# Replacements in a minibinder against an Oxalobacteraceae phage tail protein

The target was a phage tail protein from Oxalobacteraceae.

Target sequence: MTQKYKVKVSNTVLVPVQGTLADSDGQAQPFKIVLVCERLAAKQLRTAFNTLNVVDIPQFLTPLIKGWREQDLVLEQDGTPAEFCSEALEALFNIAGIPQLVFNTYNAESAAKAKN

Starting binder sequence: DEILEQAISFVTFFFNQSDDEEGSKEGKDLSKEYLERLKKYYGDKSILKKIYERLKKDNPELAEIVLEVIN

Predicted complex (target, then binder):
């Protein structure tokens, strides 16, 4: 039996991450990513805690990120945006500052469930 | 100070997992356990004192939990 990746729509949190990164010339370039994430269910919370290293944002978030919609930081060699996959997500998380920004945004979006 | 920023984000995440209705204290319990893990891993209280100073204005309830682990 072959396991396939499946994007679940229910319990989905959209995490819009944007900001600027300096290019090779030191010029600030805007970026925008909309990550498709799942909420960490209450019954999974203890397991996620037990699996966590002391501080390892990519290790913690990777299982919660199921896709992206408007991603413009990780590009194919031809300059087109990369399709979501584990290798592309790893490339995204290798960009300094991005894992922290993603986690802060995920935390804020997850906490704002009942308002606005 | 990347370690500090990451630790603040994790302890805040666990703290915010409290459920108002069933009142699971698991989020608060896990935030405290995470702070104990930090103290044990780093072998002193210095990172916890830094976390406290960062949180005492913005999240005083969580800052009190940090203080409990310090003391």
């Amino acid at each position: 039996m072959t396991q396939k990746y499946k994007v679940k729509v229910s319990n989905t949190v959209l995490v819009p991450v944007q900001g600027t990164l300096a290019d090779s010339d030191g010029q600030a370039q805007p970026f925008k990513i909309v990550l498709v994430c799942e909420r960490l269910a209450a019954k999974q919370l203890r397991t996620a805690f037990n699996t966590l290293n002391v501080v390892d944002i990519p290790q913690f978030l990777t299982p919660l990120i199921k896709g992206w919609r408007e991603q413009d930081l990780v590009l194919e060699q031809d300059g087109t945006p990369a399709e979501f996959c584990s290798e592309a997500l790893e490339a995204l998380f290798n960009i300094a500052g991005i894992p922290q920004l993603v986690f802060n945004t995920y935390n804020a979006e997850s906490a704002a469930k009942a308002k606005n | 100070d990347e370690i500090l920023e990451q630790a603040i984000s994790f302890v805040t995440f666990f703290f915010n997992q409290s459920d108002d209705e069933e009142g699971s204290k698991e989020g608060k319990d896990l935030s405290k356990e995470y702070l104990e893990r930090l103290k044990k891993y780093y072998g002193d209280k210095s990172i916890l004192k830094k976390i406290y100073e960062r949180l005492k204005k913005d999240n005083p309830e969580l800052a009190e939990i940090v203080l409990e682990v310090i003391n």

All structures and binding outcomes described here were computed, not measured.

## Mutant 1

The modeled complex suggested that p.Ile3Lys, p.Glu26Arg and p.Tyr41Ser left binding about the same as that of the parent, the starting binder. Binder Lys3 and Ser41 still touched target Val55 and Val54, respectively. Binder Arg26 lost the glutamate's salt bridge to target Arg46, so that bridge appeared dispensable. The parent was kept.

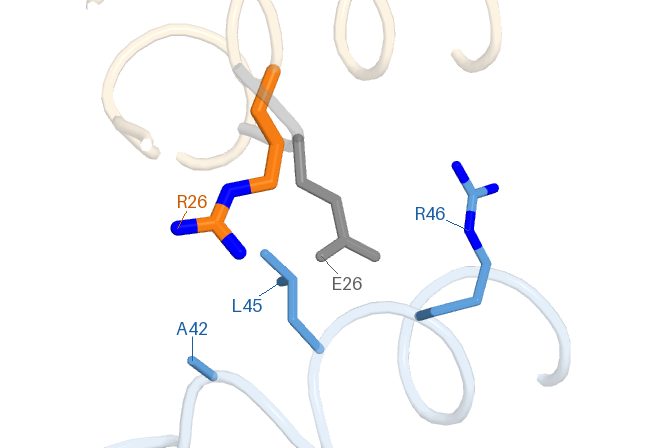
The p.Glu26Arg site, with the old side chain gray, the new one orange, and target Ala42, Leu45 and Arg46 blue. These views use one predicted model apiece and draw its polar contacts as dashes; the description keeps to bonds found in a majority of the models.

## Mutant 2

When introduced into the parent, p.Gln6His, p.Ala7Glu and p.Glu33Ser impaired predicted binding. Binder His6 still met target Ile57 but lost the Val55 contact and a backbone hydrogen bond to Gln100. Binder Ser33 stayed against target Phe49, without the glutamate's salt bridge to Arg46. Either change could have been costly; binder Glu7 made no lasting contact.

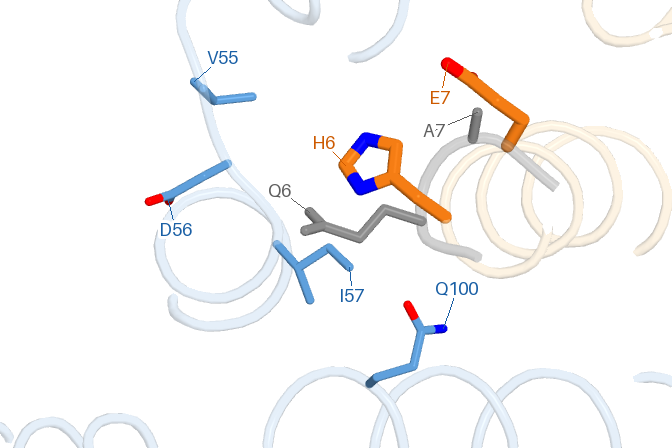
Replacements p.Gln6His and p.Ala7Glu with target Val55, Asp56, Ile57 and Gln100.

## Mutant 3

For the p.Ser9Thr, p.Gly27Ser and p.Leu30Phe mutant, computed binding was weaker than the parent's. Binder Thr9 kept the serine's hydrogen bond to target Gln100 but lost those to Asn104 and Asn107, perhaps because its extra methyl fitted poorly. In the binder, Phe30 retained the leucine's partners and position 27 stayed off the interface, though neither could be excluded as a cause.

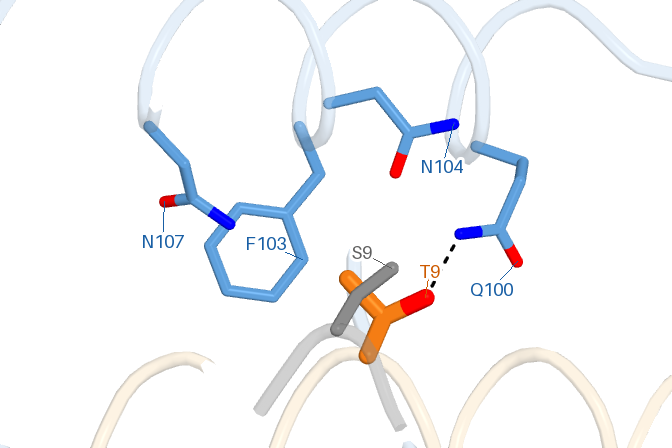
Replacement p.Ser9Thr with target Gln100, Phe103, Asn104 and Asn107.

## Mutant 4

Comparing p.Phe10Tyr, p.Glu26Asp and p.Tyr41Arg with the parent gave the parent the advantage in predicted binding. Binder Tyr10 kept the phenylalanine's hydrophobic partners and added hydrogen bonds to the backbone of target Asp56 and Ile57, which may not have repaid the cost of burying a hydroxyl. Binder Asp26 lost the bridge to target Arg46, and binder Arg41 only grazed target Asn53 and Val54.

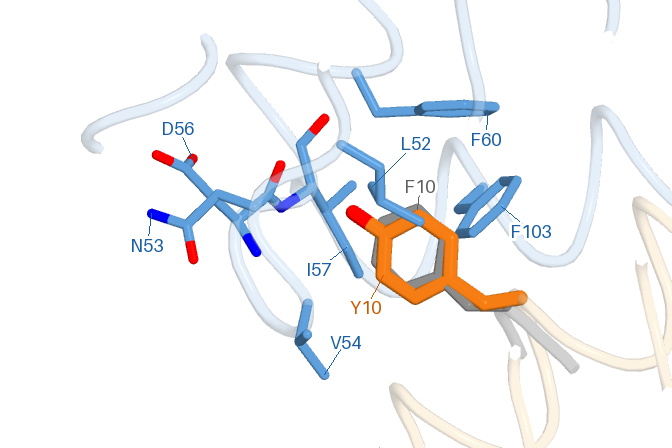
Replacement p.Phe10Tyr with target residues including Leu52, Asp56, Ile57, Phe60 and Phe103.

## Mutant 5

Modeling suggested that p.Glu5Ser, p.Gln6Phe and p.Phe14Arg greatly loosened binding relative to the parent. No reliable complex emerged, so the new contacts were unknown. Binder Phe14 had rested against target Leu45, Phe49 and Leu52, a nonpolar patch that plausibly could not accommodate a charged arginine.

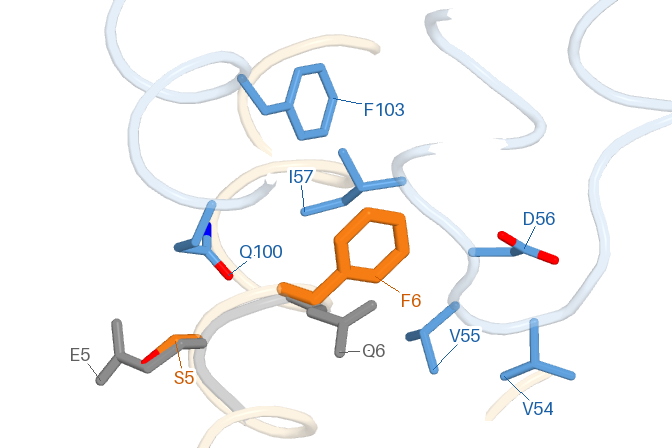
Replacements p.Gln6Phe and p.Glu5Ser, overlaid on the parent's pose, near target Val55, Ile57 and Gln100.

## Mutant 6

Introducing p.Ile3Ala and p.Phe10Trp impaired modeled binding. Binder Trp10 still met target Leu52, Ile57, Phe60 and Phe103, but no longer Val55 or Asp56. Binder positions 3 and 6 also let go of target Val55, suggesting that the larger ring, the shorter Ala3 or both had unsettled the start of the first helix.

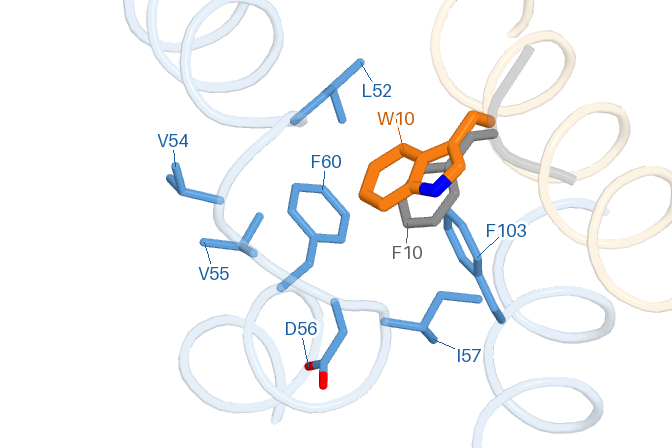
Replacement p.Phe10Trp with target residues including Leu52, Val55, Ile57, Phe60 and Phe103.

## Mutant 7

The p.Glu22Asp and p.Leu30Ile mutant had predicted binding on par with the parent's. On the binder's second helix, Ile30 covered target Leu45, Arg46 and Phe49 as leucine had, consistent with their similar size and hydrophobicity. Neither acid at binder position 22 held a stable contact. The mutant was not carried forward.

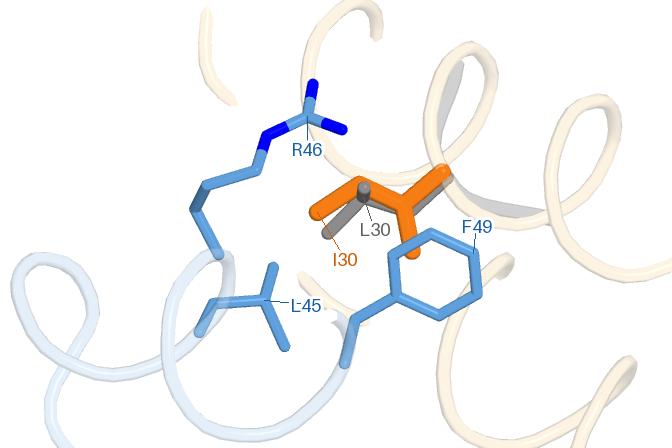
Replacement p.Leu30Ile with target Leu45, Arg46 and Phe49.

## Mutant 8

Set against the parent, p.Ala7Ser with p.Phe13Leu was at a large disadvantage in computed binding. Binder Leu13 retained target Phe60, Phe103 and Asn107 as partners but exchanged Leu40 for Leu45. Binder position 7 only brushed target Val55 before and after. The likelier cause was that leucine filled this hydrophobic site less well than an aromatic ring.

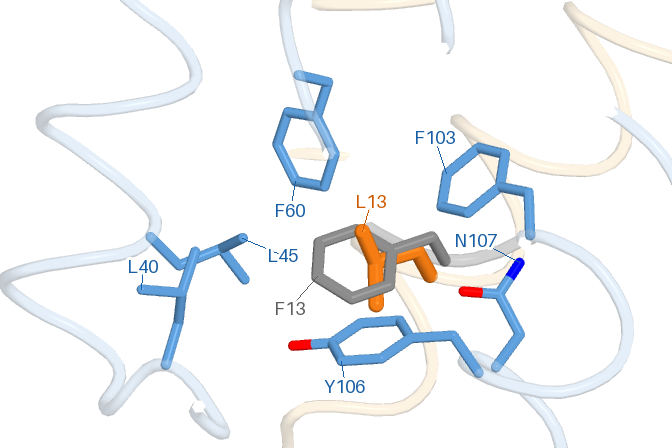
Replacement p.Phe13Leu with target Leu40, Leu45, Phe60, Phe103, Tyr106 and Asn107.

## Mutant 9

The modeled complex suggested that p.Ala7Ile and p.Glu26Asp loosened binding versus the parent. Binder Ile7 remained marginal to target Val55, while binder Tyr34 lost touch with target Leu52. Binder Asp26 again made no bridge to target Arg46, but mutant 1 had tolerated that loss, so the contacts offered no clear explanation.

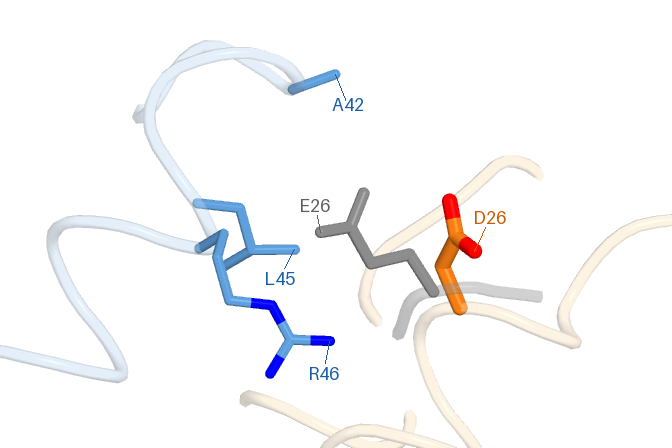
Replacement p.Glu26Asp with target Ala42, Leu45 and Arg46.

## Mutant 10

Placed in the parent, p.Leu30Ile and p.Tyr41Lys had no appreciable effect on predicted binding. Binder Ile30 again preserved the leucine's contacts, and Lys41 lay against target Val54 as tyrosine had. As in mutant 1, binder position 41 seemed not to need a ring. The starting binder remained the parent.

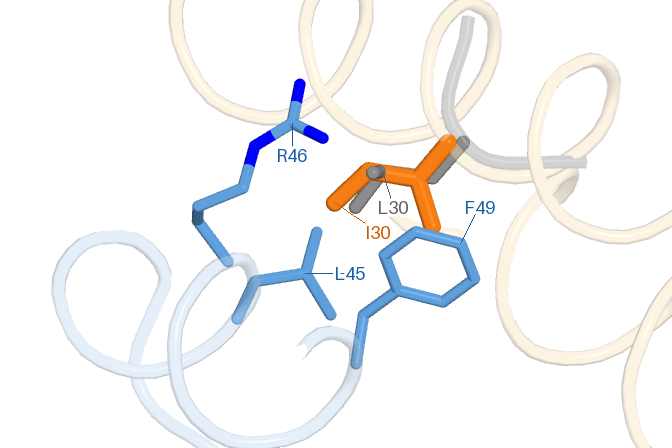
Replacement p.Leu30Ile beside target Leu45, Arg46 and Phe49.

## Mutant 11

For the p.Gln6Arg and p.Asp29Lys mutant, predicted binding was stronger than the parent's. Binder Arg6 kept the glutamine's contacts with target Val55 and Ile57 and its backbone hydrogen bond to Gln100. Binder position 29, previously out of contact, now put a positive charge near target Arg46, and binder Ser9 lost its backbone hydrogen bond to target Asn107. These contacts did not explain the gain. This mutant became the parent.

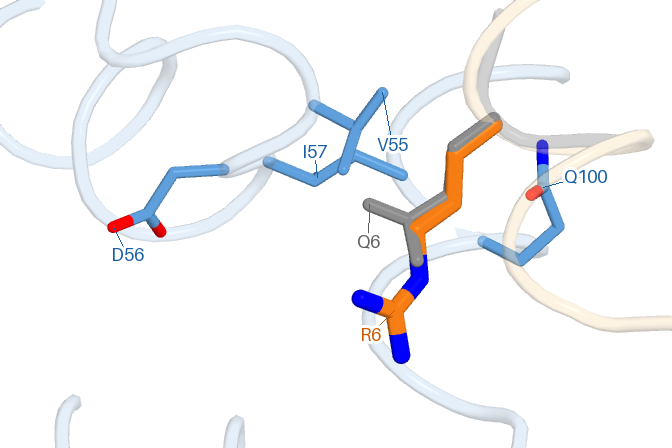
Replacement p.Gln6Arg with target Val55, Asp56, Ile57 and Gln100.

## Mutant 12

Between the p.Ser9His and p.Phe14His mutant and the new parent, computed binding heavily favored the parent. The mutant could not be placed on the target with confidence. Histidine may have crowded the hydrogen-bonding site of binder Ser9, or been too polar for the hydrophobic patch beneath binder Phe14.

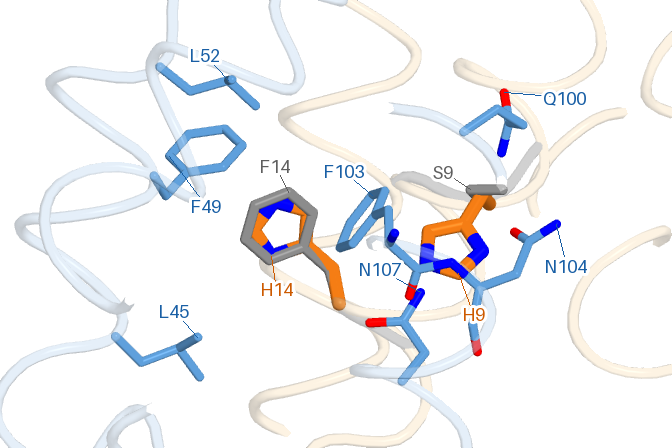
Replacements p.Phe14His and p.Ser9His, overlaid on the parent's pose, near target Leu45, Phe49, Leu52, Gln100 and Asn104.

## Mutant 13

Modeling suggested that p.Asp19Gln, p.Asp20Ala and p.Leu30Ile tightened binding versus the parent. Binder Gln19 and Ala20 made no persistent contacts, and Ile30 kept target Arg46 and Phe49 while releasing Leu45. Binder Phe13 gained target Leu45 and Tyr106, and binder Ser9 recovered its bond to target Asn107.

Because p.Leu30Ile had brought no gain in mutants 7 and 10, removing the aspartates, which are poor helix formers, may have helped seat the first helix. No replacement was tested alone, however. All three were carried into the new parent.

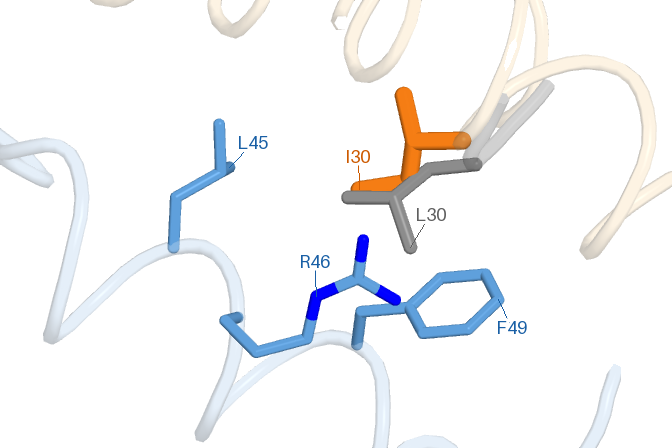
Replacement p.Leu30Ile near target Leu45, Arg46 and Phe49.

## Mutant 14

When introduced into this parent, p.Ile30Leu, p.Tyr34Leu and p.Tyr42Val severely impaired predicted binding. Binder Leu34 kept target Phe49 but lost Leu52 and, lacking a hydroxyl, the hydrogen bond to the Val54 backbone, plausibly the main cost. Binder Val42 lost the tyrosine's glancing contacts with target Val54 and Val55, while binder Leu30 regained target Leu45.

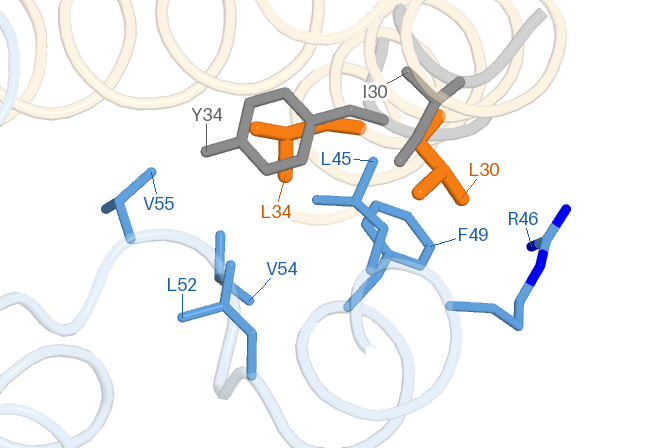
Replacements p.Tyr34Leu and p.Ile30Leu with target Leu45, Arg46, Phe49, Leu52, Val54 and Val55.

## Mutant 15

The p.Phe13Glu and p.Phe14Ile mutant was predicted to bind far more weakly than the parent. Its position on the target was uncertain. The binder's two rings had together covered target Leu40, Leu45, Phe49, Leu52, Phe60, Phe103 and Tyr106, and a carboxylate beside a smaller, branched side chain probably suited that surface poorly.

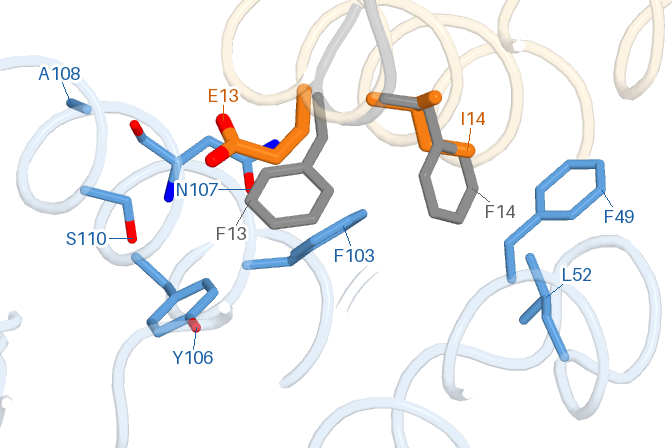
Replacements p.Phe13Glu and p.Phe14Ile, overlaid on the parent's pose, near target Phe49, Leu52, Phe103, Tyr106 and Asn107.

## Mutant 16

Comparing p.Ser9Leu, p.Phe14Leu and p.Tyr42Ile with the parent gave the parent a large advantage in modeled binding. Binder Leu9 lost the serine's hydrogen bonds to target Gln100 and Asn104. Binder Leu14 reached target Leu45 and Phe49 but no longer Leu52 or Phe60, and binder Ile42 fell out of contact. Hydrophobicity alone seemed insufficient, although the effects could not be separated.

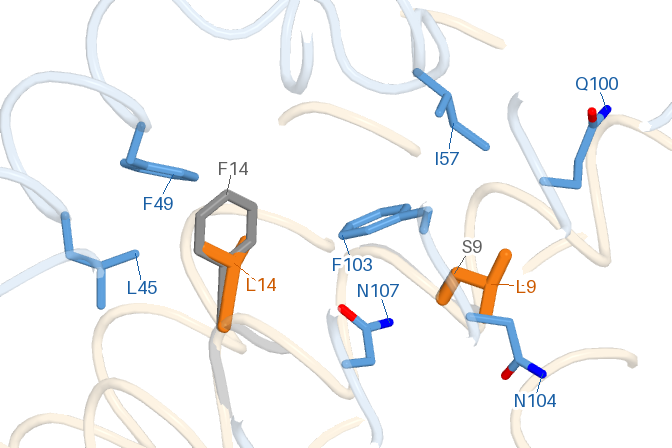
Replacements p.Ser9Leu and p.Phe14Leu with target residues including Leu45, Phe49, Gln100, Phe103 and Asn104.

## Mutant 17

Modeling suggested that p.Ser9Trp, p.Phe13Asp and p.Leu38Phe sharply loosened binding versus the parent. No dependable binding geometry was found. Bulk at binder position 9 and charge at position 13, both beside target Phe103, were plausible causes; binder Leu38 had only skimmed target Val54 and Val55.

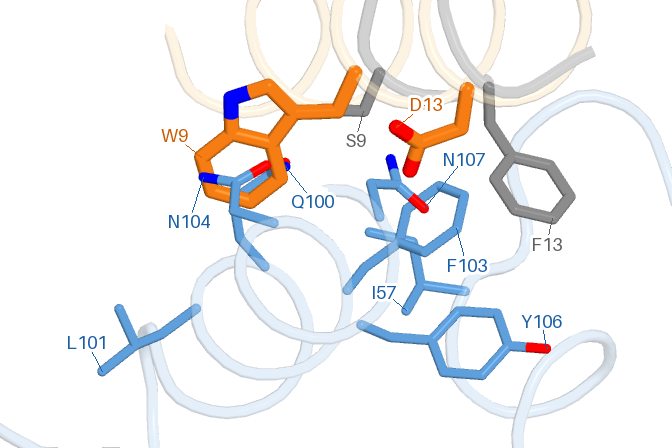
Replacements p.Phe13Asp and p.Ser9Trp, overlaid on the parent's pose, near target Gln100, Phe103, Asn104, Tyr106 and Asn107.

## The final design and the target's preferences

Mutant 13 was the best design, with predicted binding far better than the starting binder's. It carried p.Gln6Arg, p.Asp19Gln, p.Asp20Ala, p.Asp29Lys and p.Leu30Ile. In its confidently modeled interface, binder Glu21 also formed a salt bridge with target Arg39.

Final binder sequence: DEILERAISFVTFFFNQSQAEEGSKEGKKISKEYLERLKKYYGDKSILKKIYERLKKDNPELAEIVLEVIN

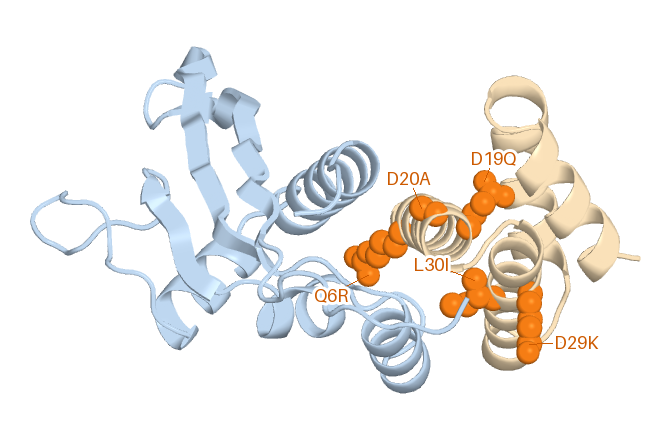
The final complex, with the target pale blue, the binder pale orange and side chains that differ from the start as orange spheres.

The predictions favored a binder with phenylalanines at positions 10, 13 and 14, covering the hydrophobic surface around target Leu45, Phe49, Leu52, Ile57, Phe60 and Phe103. Beside them, they favored a small, hydrogen-bonding serine at position 9, facing target Gln100 and Asn104. On the second helix, the preferred binder had Tyr34 bonded to the target Val54 backbone, Glu33 paired with target Arg46, and isoleucine or leucine at position 30. Binder Arg37, never varied, bonded to the backbone of target Phe49 and Leu52.

Predicted gains came around this core, with binder Arg6 and Lys29 together, then Gln19, Ala20 and Ile30 together. Because replacements always came in groups, individual preferences remained inferences. Within that limit, the predictions argued against enlarging binder Ser9, removing Tyr34, or exchanging the central phenylalanines for smaller, bulkier, more polar or charged side chains.